Client: What stands out at the site on this DUF3144 domain-containing protein from Thiotrichaceae?

Consultant: A tyrosine on one of its helices, offering both a ring to lean against and a hydroxyl for hydrogen bonds. Every structure and binding change here comes from prediction, with nothing measured at the bench.

Client: The target sequence is: MSKKQSSSQDNDPEFWDLAEKFIELANTSVDTSDLGKVGAAMLYAAARFNTFVVAASSLDRKEFIEDADDTMDYLSKQFRHMLGDNLRDFKDNYKVYIKHDDEQPE

The starting minibinder is: SRRELRERALRMLEEAQRVKEEKGPMSEEFRRRMREAVEYVEELIEVDRGLASLLAPALFARAFLGAGGDVSEDAKLLIKRARRALR

Computed backbone of the complex, before any changes:
């Protein structure tokens, strides 16, 4: 099995630290809400903030509007790739990640 | 000149694309060439506002490279935008 860790250029601890912080916020939010609402809210927040990144990086409003289809296509494909990777990871590690309500008593 | 710098950016990106096609999107050579191209593009944008539309895909590419991710879609978009800037 090949490892994806091969050089320091492919190991950005700040990226993973940020991702972990968002996931931790989601996990604690489920305790006072529910899985479905937290998951939907994360999807919306990702869409809104990444739209801001693109808008702030555009030359002006005209360029932002002209590029909207490309923006949609790019962000959708990037999310699909990350989702696919995670679906595969959960498939391979289901019993590690998921515990059902029949956990130990007490 | 501004045009010469834009042409250099495009050539770096196109060379990375050819390596991806030959050796795959997760090959170390493609990823190294993408890091180099993205760094150059980010620096060039600071002095050439006509390249603003490359900034988002460059920032995303740098982040995904660091995370060990596939940057093929970033390369495609960067090339599209660099070509537009040279028309």
């Amino acid at each position: 099995m090949s490892k994806k860790q091969s050089s320091s250029q492919d190991n950005d601890p700040e990226f993973w630290d940020l991702a972990e912080k968002f996931i931790e916020l989601a996990n604690t939010s489920v305790d006072t809400s529910d899985l479905g609402k937290v998951g939907a809210a994360m999807l919306y927040a990702a869409a809104r903030f990444n739209t801001f990144v693109v808008a702030a990086s555009s030359l002006d409003r005209k360029e932002f509007i002209e590029d909207a289809d490309d923006t949609m296509d790019y962000l959708s494909k990037q999310f699909r790739h990350m989702l696919g990777d995670n679906l595969r990871d959960f498939k391979d590690n289901y019993k590690v990640y998921i515990k059902h309500d029949d956990e130990q008593p007490e | 000149s501004r045009r010469e710098l834009r042409e250099r950016a495009l050539r770096m990106l196109e060379e990375a694309q050819r390596v991806k096609e030959e050796k795959g999107p997760m090959s170390e050579e493609f990823r190294r060439r993408m890091r180099e191209a993205v760094e150059y593009v980010e620096e060039l944008i600071e002095v050439d506002r006509g390249l603003a539309s490359l900034l988002a895909p460059a920032l995303f590419a740098r982040a995904f490279l660091g995370a060990g991710g596939d940057v093929s879609e970033d390369a495609k978009l960067l090339i599209k935008r660099a070509r537009r800037a040279l028309r």

The first trial is E46A, in the binder's second helix. How does it fare?

Consultant: It performs about like the start in silico. Neither glutamate nor alanine keeps steady contact with the target, so the charge seems dispensable.

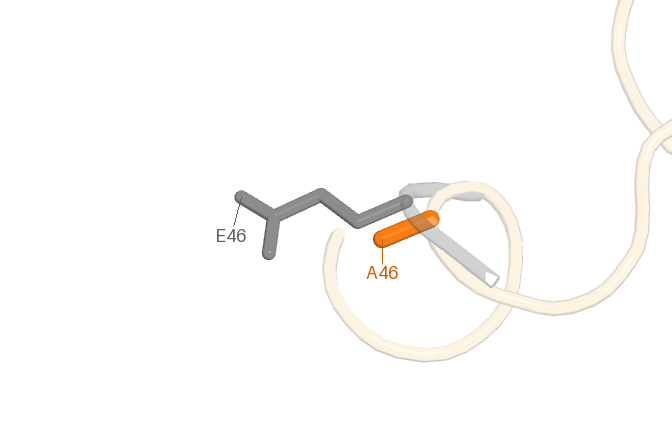
E46A, with no target residue near enough to draw; close-ups show old side chains in gray, new ones in orange and target residues in blue. Only one of the repeated predictions is pictured each time, with dashes for its possible hydrogen bonds; the description keeps to bonds found in a majority of the models.

Client: What about R81K, in the fourth helix?

Consultant: Predicted binding is essentially unchanged. Arginine forms salt bridges with target D67 and D70, while lysine reaches only D67. Binder K80 still pairs with target D70, which may cushion the loss.

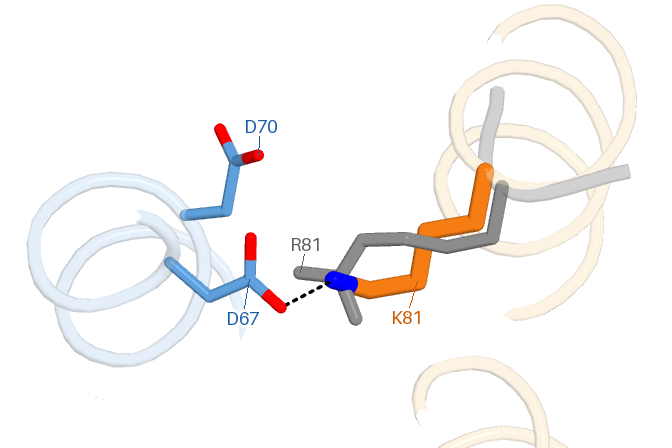
R81K with target D67 and D70.

Client: And D70Y, in the binder loop before that helix?

Consultant: It underperforms badly in silico. The aspartate only grazes target Q78, and with tyrosine the binder cannot be placed reliably. The loop may need aspartate for its shape, but the contacts cannot settle that.

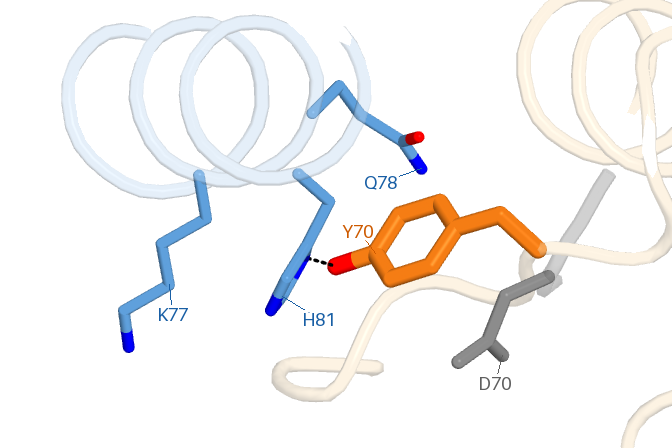
D70Y with target K77, Q78 and H81.

Client: How does S53Q do, in the third helix?

Consultant: It is expected to be a weaker binder. Serine and glutamine both rest against target E63. A hydrogen bond from binder E28 to target S6 disappears, but it also does with the harmless E46A, so the contacts leave this unexplained.

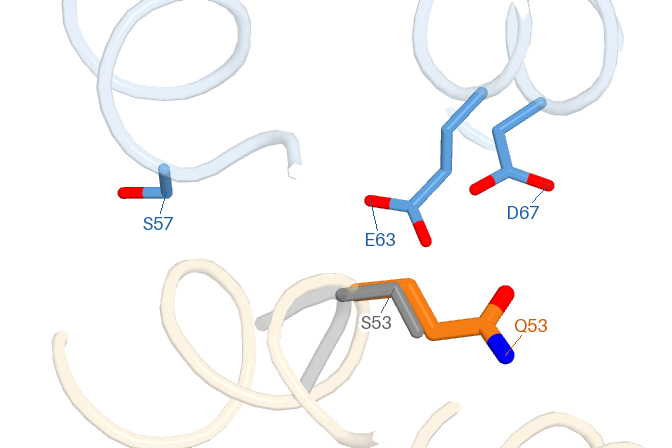
S53Q with target S57, E63 and D67.

Client: Suppose the third helix takes A52L+F60Y+G66S.

Consultant: The trio ties with the start in silico. Binder position 52 shifts from target L59 to S57 and S58, the new tyrosine hydrogen-bonds to target N50, and the serine adds a bond to target D12. Meanwhile, binder R31 and R35 lose their salt bridges to target D10. Gains and losses may cancel.

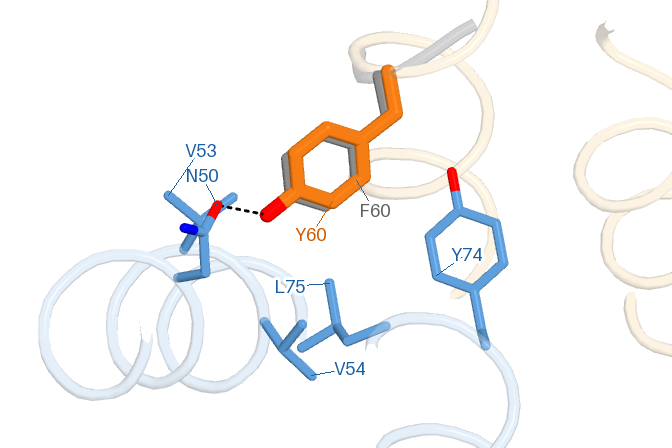
F60Y with target N50, V53, V54, Y74 and L75.

Client: What does A52S do alone?

Consultant: It outperforms the start in silico and becomes the running best. Serine keeps alanine's contact with target L59 and adds a hydrogen bond to target E63, while binder R81 gains one to target T71. A small hydroxyl group plausibly suits a spot between a leucine and a carboxylate.

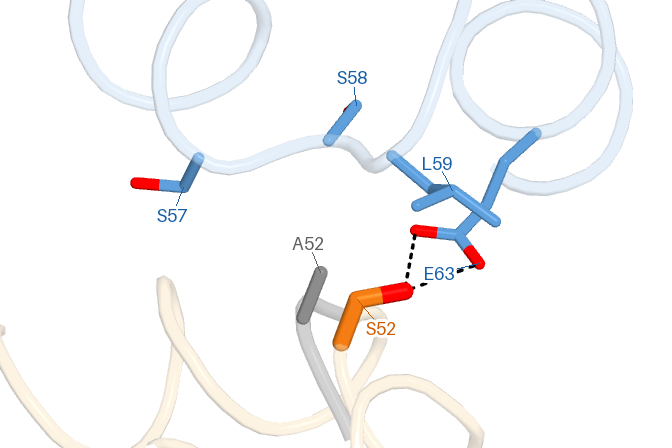
A52S with target S57, S58, L59 and E63.

Client: Building on that, what about S52W+S53R+A67F?

Consultant: Expect a much weaker binder. Tryptophan spreads across target S57, S58 and L59 but gives up the bond to E63, which the arginine now engages through a salt bridge. Phenylalanine keeps alanine's contacts with target F15 and W16 and adds M82. Three small side chains become large, so crowding is plausible, though none can be singled out.

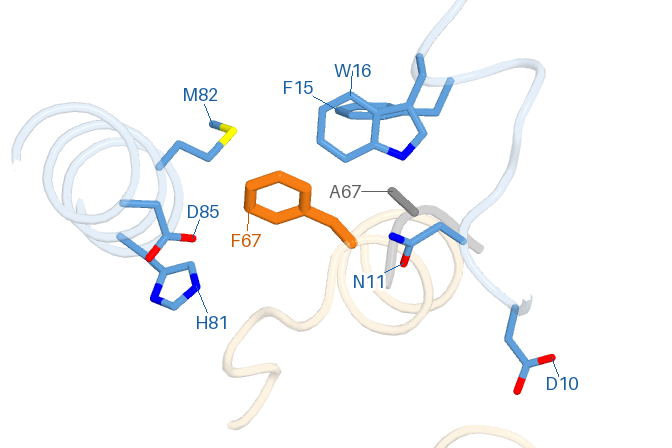
A67F with target D10, N11, F15, W16, H81, M82 and D85.

Client: And L59Q, in the binder's third helix?

Consultant: This underperforms the running best by a wide margin in silico. The leucine merely brushes target S57, and glutamine has no steady partner. Yet binder S52 trades its bond to target E63 for bonds to the target backbone, and binder F60 loses touch with target N50. The leucine may help hold this helix in position.

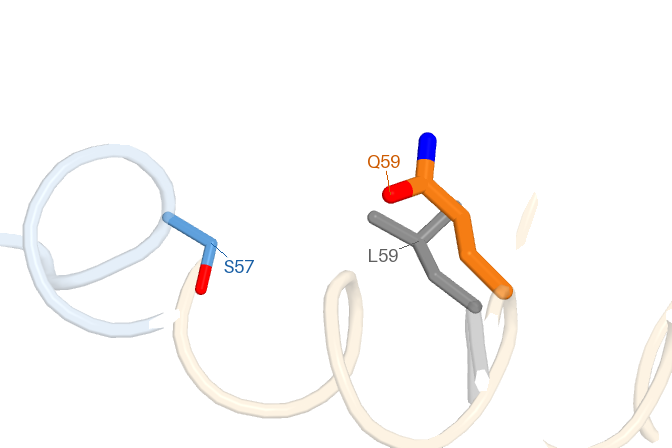
L59Q with target S57.

Client: Does reversing a charge with E28K matter?

Consultant: No real change in binding is predicted. This second-helix glutamate only skims target Q9, and lysine finds no lasting partner, even with the acidic target D10 nearby.

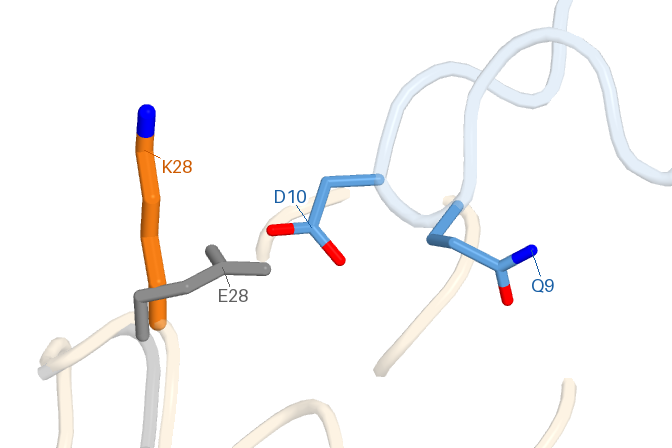
E28K with target Q9 and D10.

Client: What happens with G68N+D70P+D74N?

Consultant: The design is expected to be a far weaker binder. In the loop, position 68 loses its faint contact with target D10, while proline meets target H81 and bonds to Q78 through its backbone. In the fourth helix, N74 keeps the bond to target Y74 but drops the one to Q78. Removing glycine and adding proline could distort the loop, but the substitutions cannot be separated.

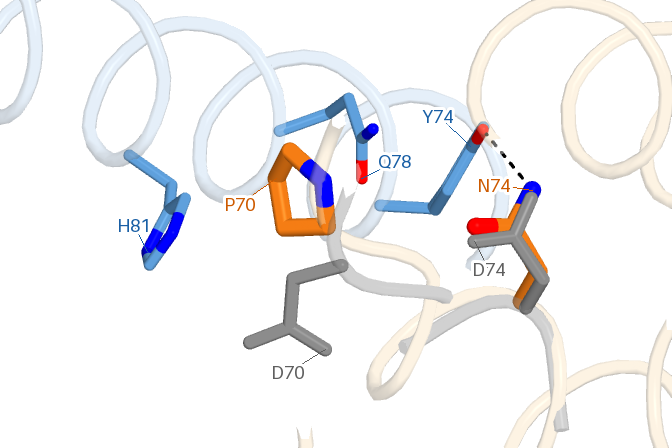
D74N and D70P with target Y74, Q78 and H81.

Client: What about R31F, in the second helix?

Consultant: It holds level in silico. The salt bridge to target D10 goes, and phenylalanine makes no steady contact in its place. That bridge, near the target's probably flexible N-terminus, appears to contribute little.

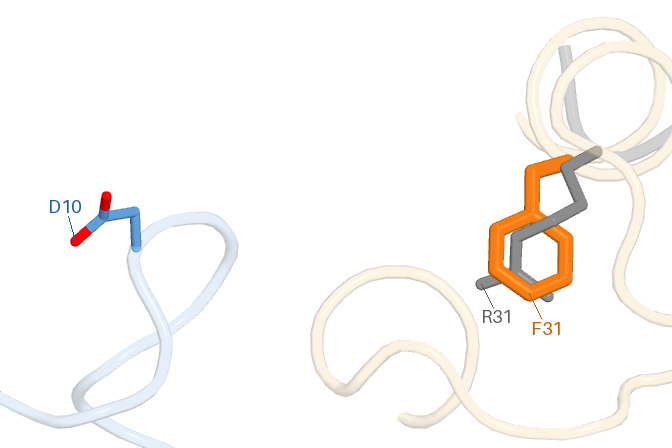
R31F with target D10.

Client: And F60Y by itself?

Consultant: It is expected to be a stronger binder, and joins A52S in the running best. The ring still nestles among target V53, Y74 and L75, and the hydroxyl turns a simple contact with target N50 into a hydrogen bond. Tyrosine seems to suit a hydrophobic pocket with a polar edge. In the earlier trio, its companions may have masked the benefit.

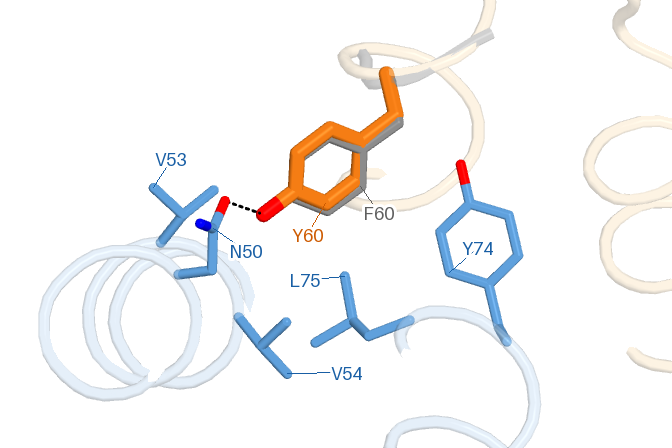
F60Y with target N50, V53, V54, Y74 and L75.

Client: How does E46K compare?

Consultant: In silico, it is on a par with the running best. Lysine, like glutamate and alanine, stays clear of the target, which probably explains why charge makes no difference here.

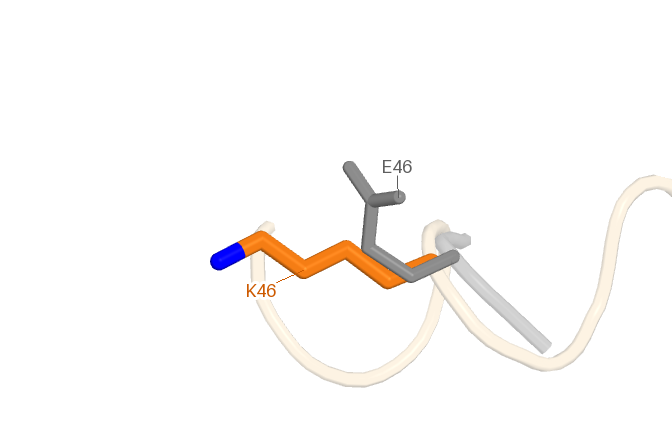
E46K, with no target residue near enough to draw.

Client: What comes of S52R+L55R+G66S?

Consultant: That combination underperforms in silico. R52 bonds to the backbone of target A56 and S57 but abandons E63. R55 lies against target S57 as leucine did, and S66 adds a bond to target D12. Losing the serine's link to E63 may be the cost, though no substitution is isolated.

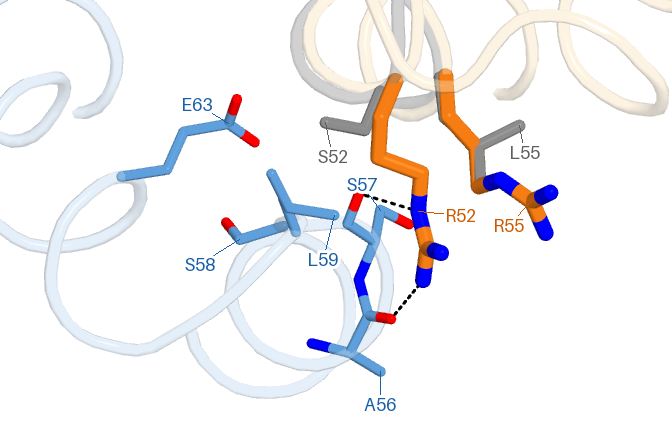
S52R and L55R with target A56, S57, S58, L59 and E63.

Client: And K80L, in the fourth helix?

Consultant: Expected binding stays about the same. Lysine's salt bridge to target D70 gives way to a glancing contact. As with R81K, removing one bridge to this aspartate seems affordable.

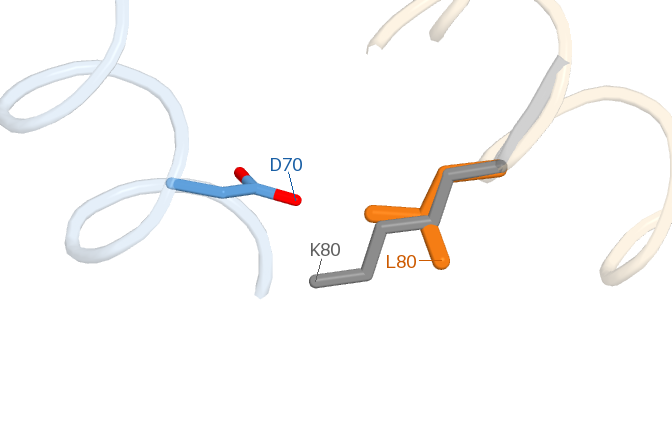
K80L with target D70.

Client: What about R35L+Y60V+D74N?

Consultant: It underperforms severely in silico, and no trustworthy arrangement of the complex emerges. Beforehand, R35 engages target Q9 and D10, Y60 fills the pocket beside target N50, and binder D74 bonds to target Y74 and Q78. Valine lacks both the ring and the hydroxyl, making it a natural suspect, but three sites change together.

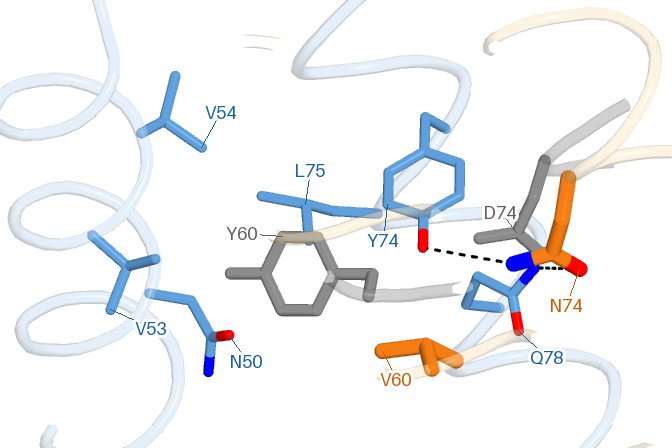
Y60V and D74N with target N50, V53, V54, Y74, L75 and Q78.

Client: How does A56K fare, in the binder's third helix?

Consultant: A much weaker binder is expected. Alanine sits against target V54. Lysine keeps that contact and adds a hydrogen bond to target S58 and salt bridges to E63 and D67, while binder E73 loses target H81. Fitting a long, charged chain into a snug hydrophobic spot probably costs more than those bonds return.

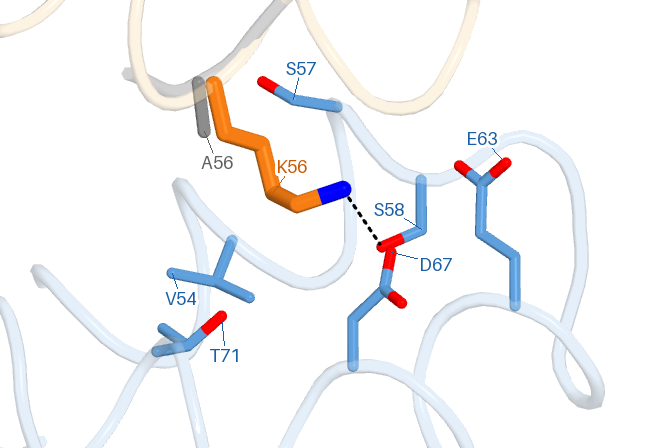
A56K with target V54, S57, S58, E63, D67 and T71.

Client: And P57I+V71A+D74S?

Consultant: It outperforms the running best in silico and replaces it. In the third helix, isoleucine reaches target Y74, where proline had no steady contact. Loop position 71 stays off the target either way. Binder S74 keeps the bond to target Y74 and lets go of Q78. Extra hydrophobic cover for the tyrosine, or a more regular helix without proline, could explain the gain, but the credit belongs to the set.

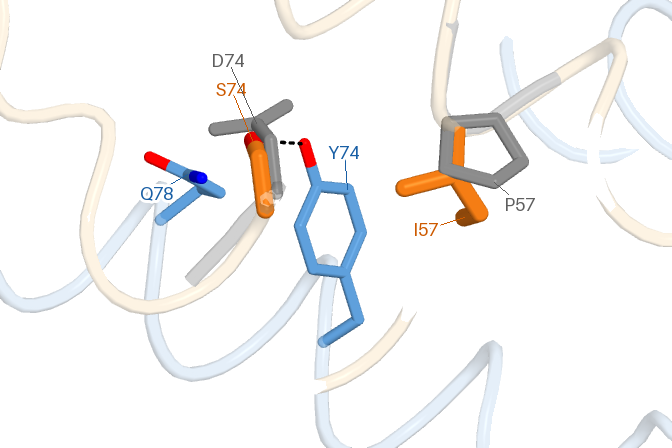
D74S and P57I with target Y74 and Q78.

Client: Which design comes out best overall?

Consultant: The one carrying A52S+P57I+F60Y+V71A+D74S. It is expected to be a far stronger binder than the start, and its interface is predicted with confidence.

Its sequence is: SRRELRERALRMLEEAQRVKEEKGPMSEEFRRRMREAVEYVEELIEVDRGLSSLLAIALYARAFLGAGGDASESAKLLIKRARRALR

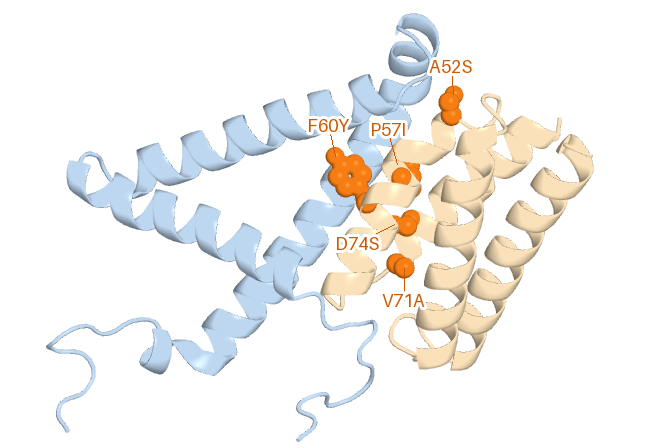
The final complex, with the target in pale blue, the binder in pale orange and side chains that differ from the start as orange spheres.

Client: So what does this target want from a binder?

Consultant: The predictions favor surrounding target Y74. At binder position 60 they prefer tyrosine, whose ring meets target V53, Y74 and L75 while its hydroxyl reaches N50. Isoleucine at 57 and serine at 74 complete that cluster, though they are supported only as part of a set. They also favor serine at binder 52 for target E63, small residues at 53 and 56, and leucine at 59.

Binder F64 against target Q78 and M82, A67 against target F15 and W16, and L77 against target Y74 extend the interface, though none is varied alone. Basic residues at binder 80, 81 and 84 face target D67 and D70, with some slack at 80 and 81. Binder positions 28, 31 and 46 look tolerant.

The predictions argue against bulky or long side chains at the tight spots of the third helix, against losing the ring at 60, and against remodelling the loop around binder D70. Added contacts alone do not promise stronger predicted binding.